The target was the 16S rRNA (guanine(966)-N(2))-methyltransferase RsmD from Actinomycetota.

Target sequence: MRVVAGRAGGRRLAGPPGTSTRPTSDRVREATFNALASLGAIEGAVVLDLFAGSGALGIEALSRGASRATFVDHDPRALAVVRANLATTGLAEAATVVRSDALRFVTAAPAASFDLALLDPPYRFDDPSWSELLARVGAPLAVVESDRSVDPGPGWRTLRTRRYGSTVVLLAQRDDPGRQQA

Starting binder sequence: MEYTEDEKEIKEGLKIFFKALLENNFSEKEAKELRKAARKEVNKFLEEFGLEPLTDEEFEKLYEEVKKELQ

Predicted structure:
């Protein structure tokens, strides 16, 4: 796998623990980040990569001009890979690496801590878990990656849904609570 | 010892990184520079866990172990 674009574009990354191949992952990441760039959502953003794995999502954001990224994973193997990839891409100074459970992290984080949340949990992550996570994450914009269409729940508006083989990517934005009903 | 389980898992992640370096056709010079950069960041991680940082010798020994496993 590799960084697709930005100041670390073309740099190769070590993959997450237990993954054999992810060629569609580079293509999905490219499409997702091109869409985010069209929204102006990357440059200067404070980013959360909540199920970091190898850190590929958060590293792509940093490479494309995000100001900071927090990488969260419960697995020390994954976090060692994240730190090594941050070193080899030259992006470690803009990164915070945290060992935590994802729901515990978002519950403890102050509101409005992030501009963009990148959410790529293991595919067994069920609908109640998605609902709880999306209710709590402190970001107005989220990328949701799953093996299926996820309903983002109350307070979220779907901006875009795309299927890439077995992967479905949702871009969701928090609703404006002051908006008059049409 | 129970607190060494994190050390083992961090070293396992480092082996995954070394395997990627060996499989991605980096030159010897490039691979050495990438290992040096990774050592600095992984040692920060070990220190956050209250663990001893890896020396150059220990880090390179681990890399050579992975290299032998792939041959």
């Amino acid at each position: 796998m590799r960084v697709v674009a930005g100041r670390a574009g073309g740099r190769r990354l070590a993959g997450p623990p237990g993954t054999s191949t992810r060629p569609t992952s580079d293509r999905v990441r490219e499409a997702t980040f091109n869409a985010l760039a069209s929204l102006g959502a990357i440059e200067g953003a404070v980013v959360l990569d909540l199920f970091a794995g190898s850190g590929a999502l958060g590293i792509e954001a940093l490479s494309r001009g995000a100001s900071r990224a927090t990488f969260v994973d419960h697995d020390p193997r994954a976090l060692a890979v994240v730190r090594a990839n941050l070193a080899t891409t030259g992006l470690a100074e803009a990164a915070t690496v945290v060992r935590s459970d994802a729901l515990r992290f978002v519950t403890a984080a102050p509101a409005a801590s992030f501009d963009l949340a990148l959410l790529d949990p293991p595919y067994r992550f069920d609908d109640p878990s998605w609902s709880e996570l999306l209710a709590r994450v402190g970001a107005p914009l989220a990328v949701v990656e799953s093996d299926r269409s996820v309903d983002p729940g109350p307070g979220w508006r779907t901006l875009r849904t795309r299927r890439y083989g077995s992967t479905v990517v949702l871009l969701a934005q928090r609703d404006d609570p002051g908006r008059q009903q049409a | 010892m129970e607190y060494t389980e994190d050390e083992k898992e961090i070293k396992e992640g480092l082996k995954i990184f070394f395997k990627a370096l060996l499989e991605n056709n980096f030159s010897e010079k490039e691979a050495k520079e990438l290992r040096k950069a990774a050592r600095k960041e992984v040692n920060k991680f070990l220190e956050e866990f209250g663990l001893e940082p890896l020396t150059d010798e220990e880090f390179e020994k681990l890399y050579e172990e992975v290299k032998k496993e792939l041959q």

All structures and outcomes below were computed, and none was confirmed by experiment.

## Round 1

Binder Phe45, in helix 2, was changed to Pro. It had rested against target Leu79, Ala80 and Arg83. The replacement was predicted to destabilize the complex greatly and was discarded. The variant could not be placed reliably on the target, probably because proline lacks the backbone NH needed to continue a helix.

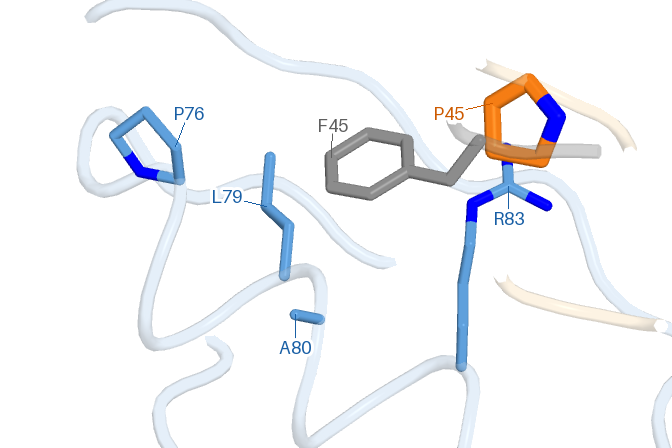
Binder Phe45 to Pro, laid onto the earlier pose beside target Pro76, Leu79, Ala80 and Arg83, with the old side chain gray, the new one orange and target residues blue. Here and below, any dashes link polar atoms that lie close in one sampled model; a bond that most other predictions lack is treated as absent in the text.

## Round 2

Binder Glu9, in helix 1, was changed to Met. It had contacted target Pro76 and Arg77, close to the like-charged Asp75. The modelled interface was plausibly more stable, and this became the best design so far. Met9 kept both contacts, and binder Phe45 also reached target Pro76. Relief of charge repulsion may have helped in this version of the binder.

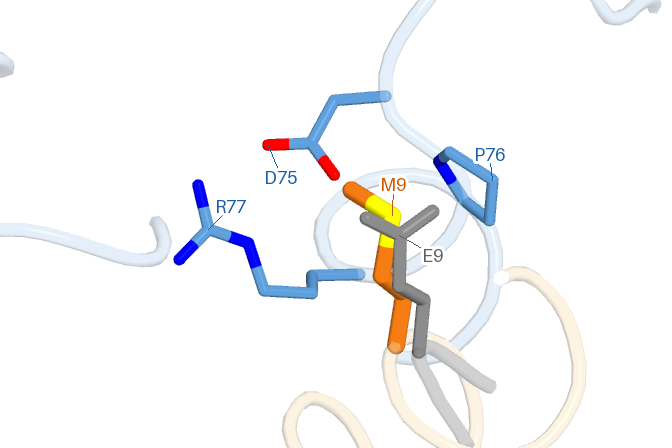
Binder Glu9 to Met, with target Asp75, Pro76 and Arg77.

## Round 3

Binder Ala20, in helix 1, was changed to Phe. It had touched only target Ala14. With this replacement, the binder was expected to bind far more tightly, and Phe20 was carried forward. The ring lay along target Arg12, Leu13 and Ala14, while binder Phe17 lost Ala14 and binder Asn24 lost Arg12. It probably covered loop surface that a methyl group could not reach.

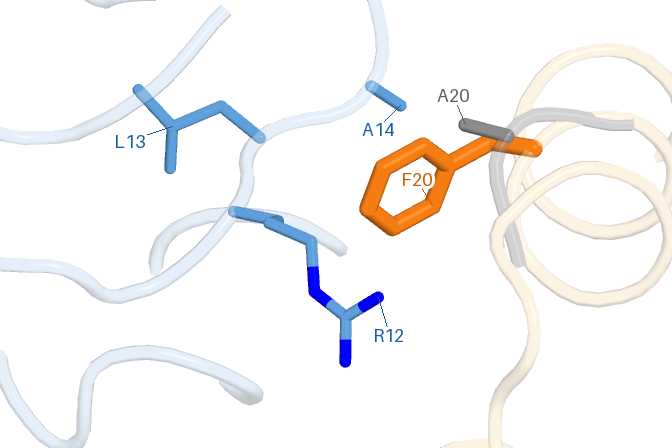
Binder Ala20 to Phe, with target Arg12, Leu13 and Ala14.

## Round 4

Binder Glu41, in helix 2, was changed to Ser. It had contacted target Ala87 and Ala92 and formed a salt bridge with Arg83. The replacement reduced predicted binding and was not kept. Ser41 touched only target Arg83, hydrogen bonding to its backbone, which apparently did not make up for the lost charge and reach.

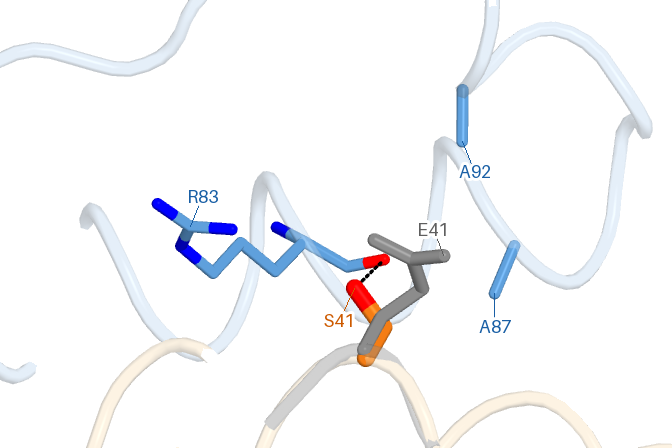
Binder Glu41 to Ser, with target Arg83, Ala87 and Ala92.

## Round 5

The binder replacements were Phe20 to Tyr, Leu34 to Val and Lys44 to Leu. The old residues had respectively covered target Arg12 to Ala14, contacted Thr88 and grazed Arg83. In their presence, modelled binding appeared greatly diminished, and the set was dropped. Tyr20 and Leu44 made the same contacts as before, whereas the shorter Val34 scarcely reached target Thr88. Looser packing there may have contributed, but no replacement was isolated.

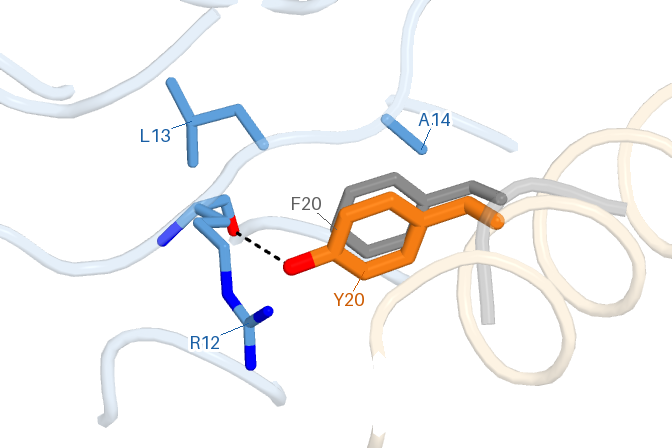
Binder Phe20 to Tyr, with target Arg12, Leu13 and Ala14.

## Round 6

The binder replacements were Leu14 to Val, Phe45 to Val and Glu48 to Asp. Leu14 had grazed target Ala80, Phe45 had contacted target Pro76, Leu79, Ala80 and Arg83, and Glu48 had formed a salt bridge with that arginine. Predicted affinity stood above that of the best design so far, and all three were carried forward.

Val14 still grazed target Ala80, Val45 kept Leu79 and Arg83, and Asp48 traded its salt bridge for slight contact with Val97. Binder Phe49 gained target Pro76, binder Lys44 settled against the like-charged Arg83, and binder Ala37 lost target Ala87. Smaller side chains may have let helix 2 seat differently, though the contacts did not clearly explain the gain.

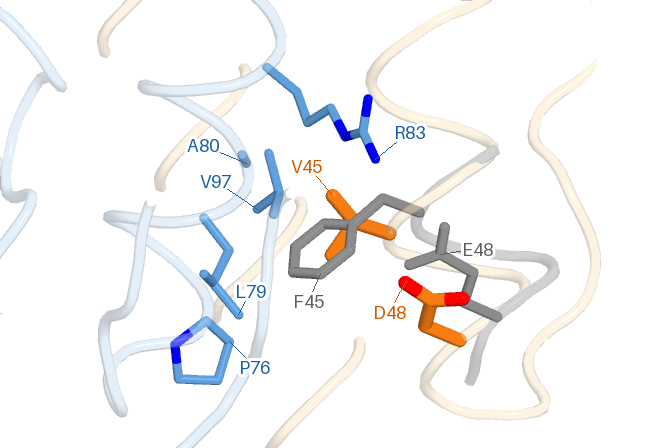
Binder Phe45 to Val and Glu48 to Asp, with target Pro76, Leu79, Ala80, Arg83 and Val97.

## Round 7

The binder replacements were Ile16 to Gln, Phe17 to His and Val45 to Phe. The old residues had respectively contacted target Pro17 and Val81, Ala84 and Thr88, and Leu79 and Arg83. Together, the replacements were predicted to destabilize the complex severely, and none was kept.

Gln16 lost target Pro17, and His17 exchanged Thr88 for Ala14. Phe45 regained its earlier contacts and binder Asp48 formed a salt bridge with target Arg83, while binder Lys44 left Arg83 and binder Phe49 left Leu79. Polar groups at 16 and 17 may have suited this largely nonpolar surface poorly, but the individual effects were unresolved.

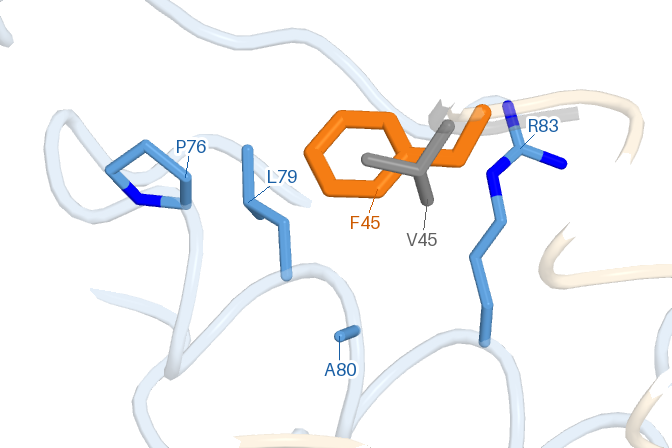
Binder Val45 to Phe, with target Pro76, Leu79, Ala80 and Arg83.

## Round 8

Binder Met9, which contacted target Pro76 and Arg77, was returned to Glu. The computed interface was plausibly about as stable as before, and Met9 stayed. Glu9 made the same contacts and again approached target Asp75. The benefit of methionine in round 2 thus seemed to depend on the rest of the binder.

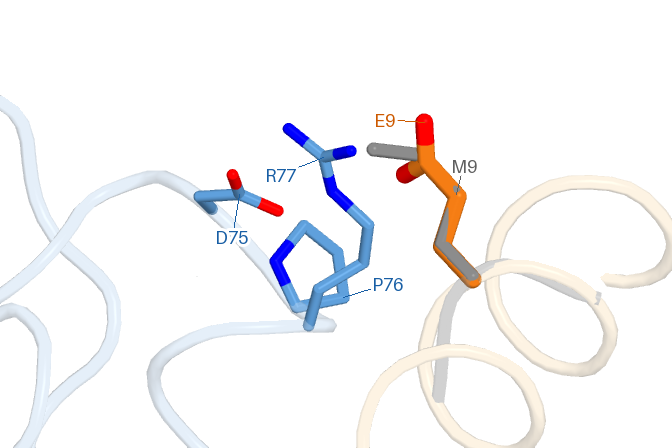
Binder Met9 to Glu, with target Asp75, Pro76 and Arg77.

## Round 9

Binder Phe49, in helix 2, was changed to Leu. It had contacted target Pro76, Leu79 and Arg99. With Leu49, the binder was expected to bind about as tightly, and Phe49 was retained. Leucine kept only target Arg99, while binder Val42 gained target Ala80, perhaps offsetting the loss.

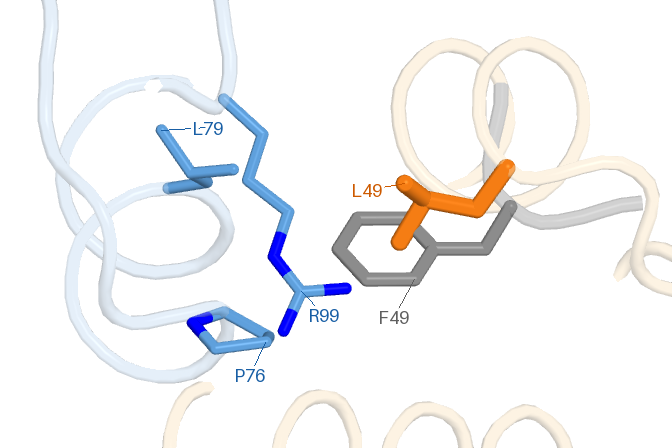
Binder Phe49 to Leu, with target Pro76, Leu79 and Arg99.

## Round 10

The binder replacements were Met9 to Glu, Phe20 to His and Phe49 to Tyr. The old residues had respectively contacted target Pro76 and Arg77, Arg12 to Ala14, and Pro76, Leu79 and Arg99. The set scarcely altered predicted binding and was not adopted. Both rings kept their contacts, with His20 adding a hydrogen bond to the target Leu13 backbone and Tyr49 one to Arg99. Glu9 lost target Arg77 and binder Asp6 lost its salt bridge with Arg99, so gains and losses may have cancelled.

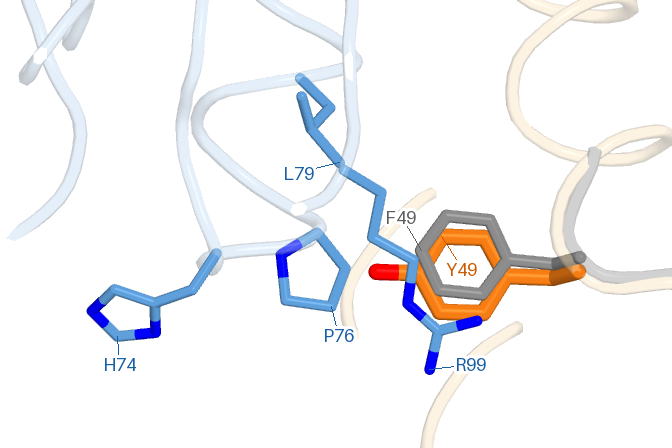
Binder Phe49 to Tyr, with target His74, Pro76, Leu79 and Arg99.

## Round 11

Binder Phe20, lying along target Arg12, Leu13 and Ala14, was changed to His alone. In its presence, modelled binding appeared essentially unaffected, and Phe20 stayed. His20 covered the same residues, suggesting that a more polar ring could also serve here.

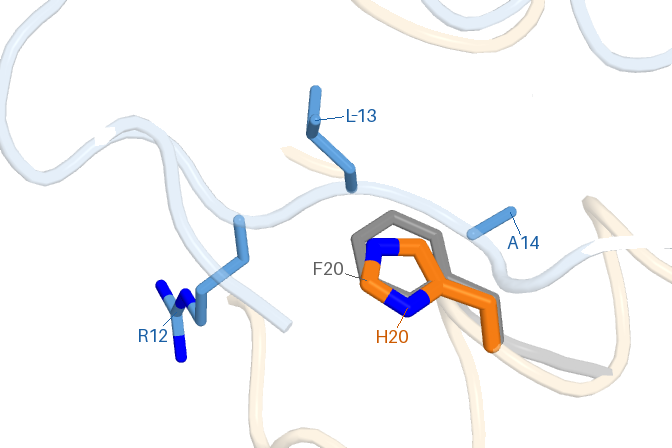
Binder Phe20 to His, with target Arg12, Leu13 and Ala14.

## Round 12

Binder Asp48, which grazed target Val97, was changed to Asn. Predicted affinity stood roughly level with that of the best design so far, which was retained. Asn48 was equally peripheral, so the negative charge probably contributed little.

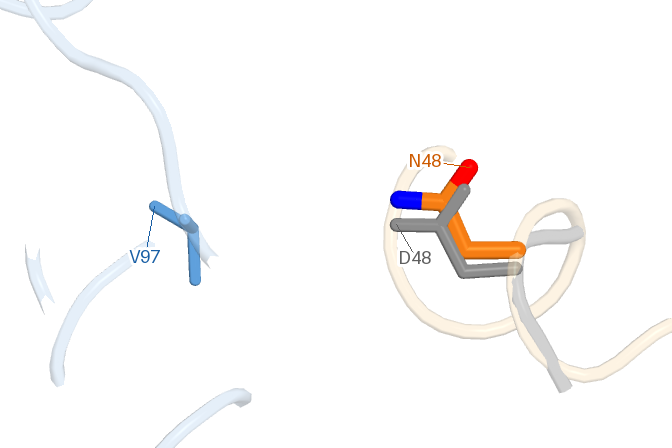
Binder Asp48 to Asn, with target Val97.

## Round 13

Binder Asp6, in helix 1, was changed to Thr. It had formed a salt bridge with target Arg99. The replacement left the predicted stability of the complex much the same and was not kept. Thr6 contacted target Pro76 instead, suggesting that the salt bridge was dispensable.

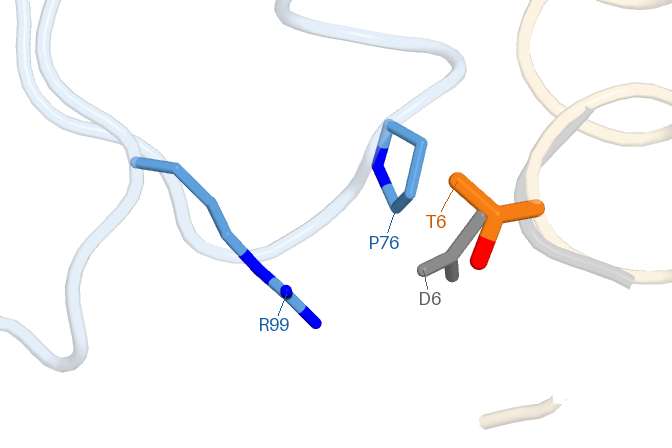
Binder Asp6 to Thr, with target Pro76 and Arg99.

## Round 14

The binder replacements were Lys19 to Glu, Phe20 to His and Leu34 to Met. Lys19 had no persistent partner, Phe20 had covered target Arg12 to Ala14, and Leu34 had contacted target Thr88. The modelled interface was plausibly about as stable as before, and the set was not adopted. Each position kept its contact pattern, and binder Phe17 regained target Ala14. Methionine was apparently long enough to stand in for leucine.

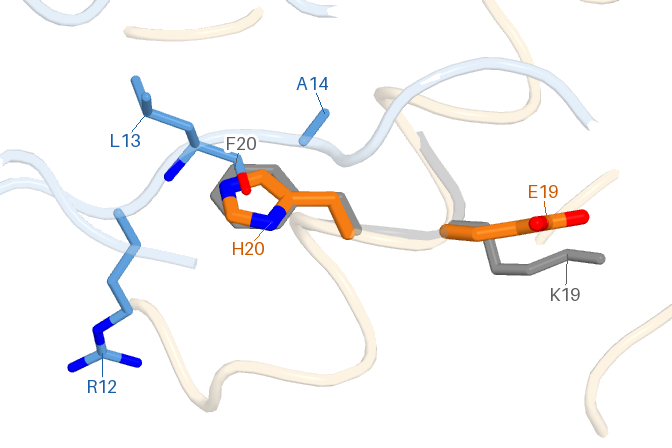
Binder Phe20 to His and Lys19 to Glu, with target Arg12, Leu13 and Ala14.

## Round 15

The binder replacements were Met9 to Asp, Phe20 to Trp and Asp48 to Leu. The old residues had respectively contacted target Pro76 and Arg77, covered Arg12 to Ala14, and grazed Val97. With these changes, the binder was expected to bind about as tightly, and none was carried forward. Asp9 kept its contacts but neared target Asp75, Trp20 added a hydrogen bond to the Leu13 backbone, and Leu48 brushed Val97 and Arg99. The target loop seemed to accommodate the larger ring.

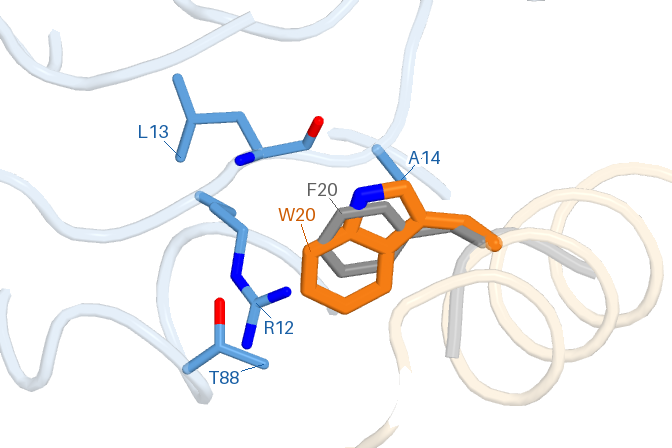
Binder Phe20 to Trp, with target Arg12, Leu13, Ala14 and Thr88.

## Round 16

Binder Asp6, the salt-bridge partner of target Arg99, was changed to Pro. This made little difference to predicted binding, and Asp6 stayed. Pro6 only skimmed target Pro76. Proline was probably tolerated because it lay near the start of a helix, where its missing NH matters less than at position 45.

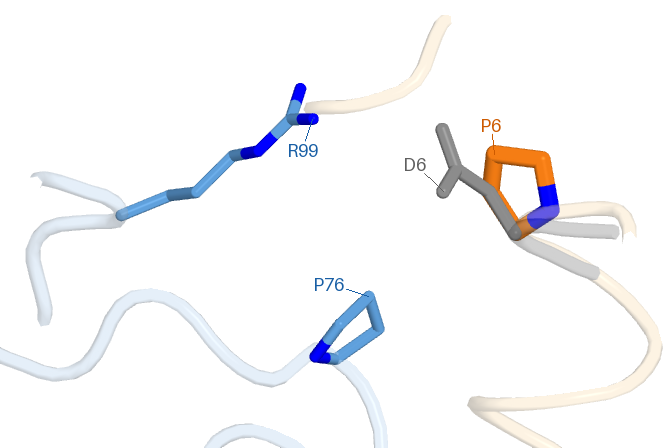
Binder Asp6 to Pro, with target Pro76 and Arg99.

## Round 17

The binder replacements were Asn24 to Val, Glu41 to Gln and Asp48 to Arg. Asn24, in the binder's loop, had regained contact with target Arg12. Glu41 had engaged target Arg83, Ala87 and Ala92, and Asp48 had grazed Val97. In the presence of the replacements, modelled binding appeared sharply diminished, and they were discarded. The binder shifted on the target, leaving none of the new residues in lasting contact. Removing negative charge and adding positive charge near target Arg83 and Arg99 may have been responsible, though no single cause was established.

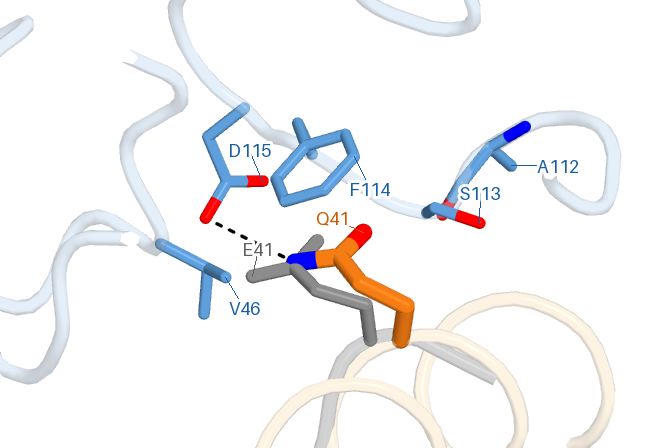
Binder Glu41 to Gln, with the old binder laid onto the new pose and target Val46, Ala112, Ser113, Phe114 and Asp115 drawn.

## Final design

The best design overall came from round 6 and carried Glu9 to Met, Leu14 to Val, Ala20 to Phe, Phe45 to Val and Glu48 to Asp. It was predicted to bind far better than the starting binder, with a confidently modelled interface.

Final binder sequence: MEYTEDEKMIKEGVKIFFKFLLENNFSEKEAKELRKAARKEVNKVLEDFGLEPLTDEEFEKLYEEVKKELQ

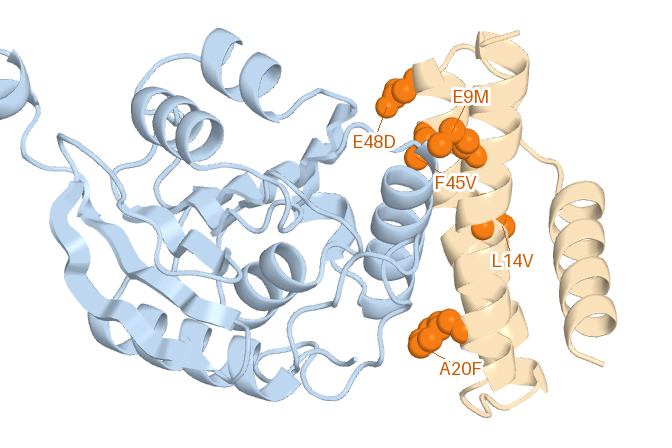
The whole final complex, with the target pale blue, the binder pale orange and side chains that differ from the start as orange spheres.

The predictions favored a ring at binder position 20 against the target's Arg12 to Ala14 loop. Phe gave the largest gain, His matched it, and Trp was tolerated in combination, while Tyr appeared only in a much weaker set. They also favored Glu at binder position 41, with the charge to pair with target Arg83 and the length to reach Ala87 and Ala92.

Nonpolar binder residues carried much of the remaining interface: Ile16 on target Pro17 and Val81, Phe17 on Ala84 and Thr88, Leu or Met at 34 on Thr88, and Val45 on Leu79 and Arg83. Binder positions 6, 9, 48 and 49 were more permissive, and added hydrogen bonds brought no evident gain.

The predictions argued against proline at binder position 45 and against shortening Glu41 to Ser. Less certainly, because these changes came only in combinations, they disfavored polar residues at 16 and 17, a shorter side chain at 34, and a more positive helix 2 facing the target's arginines.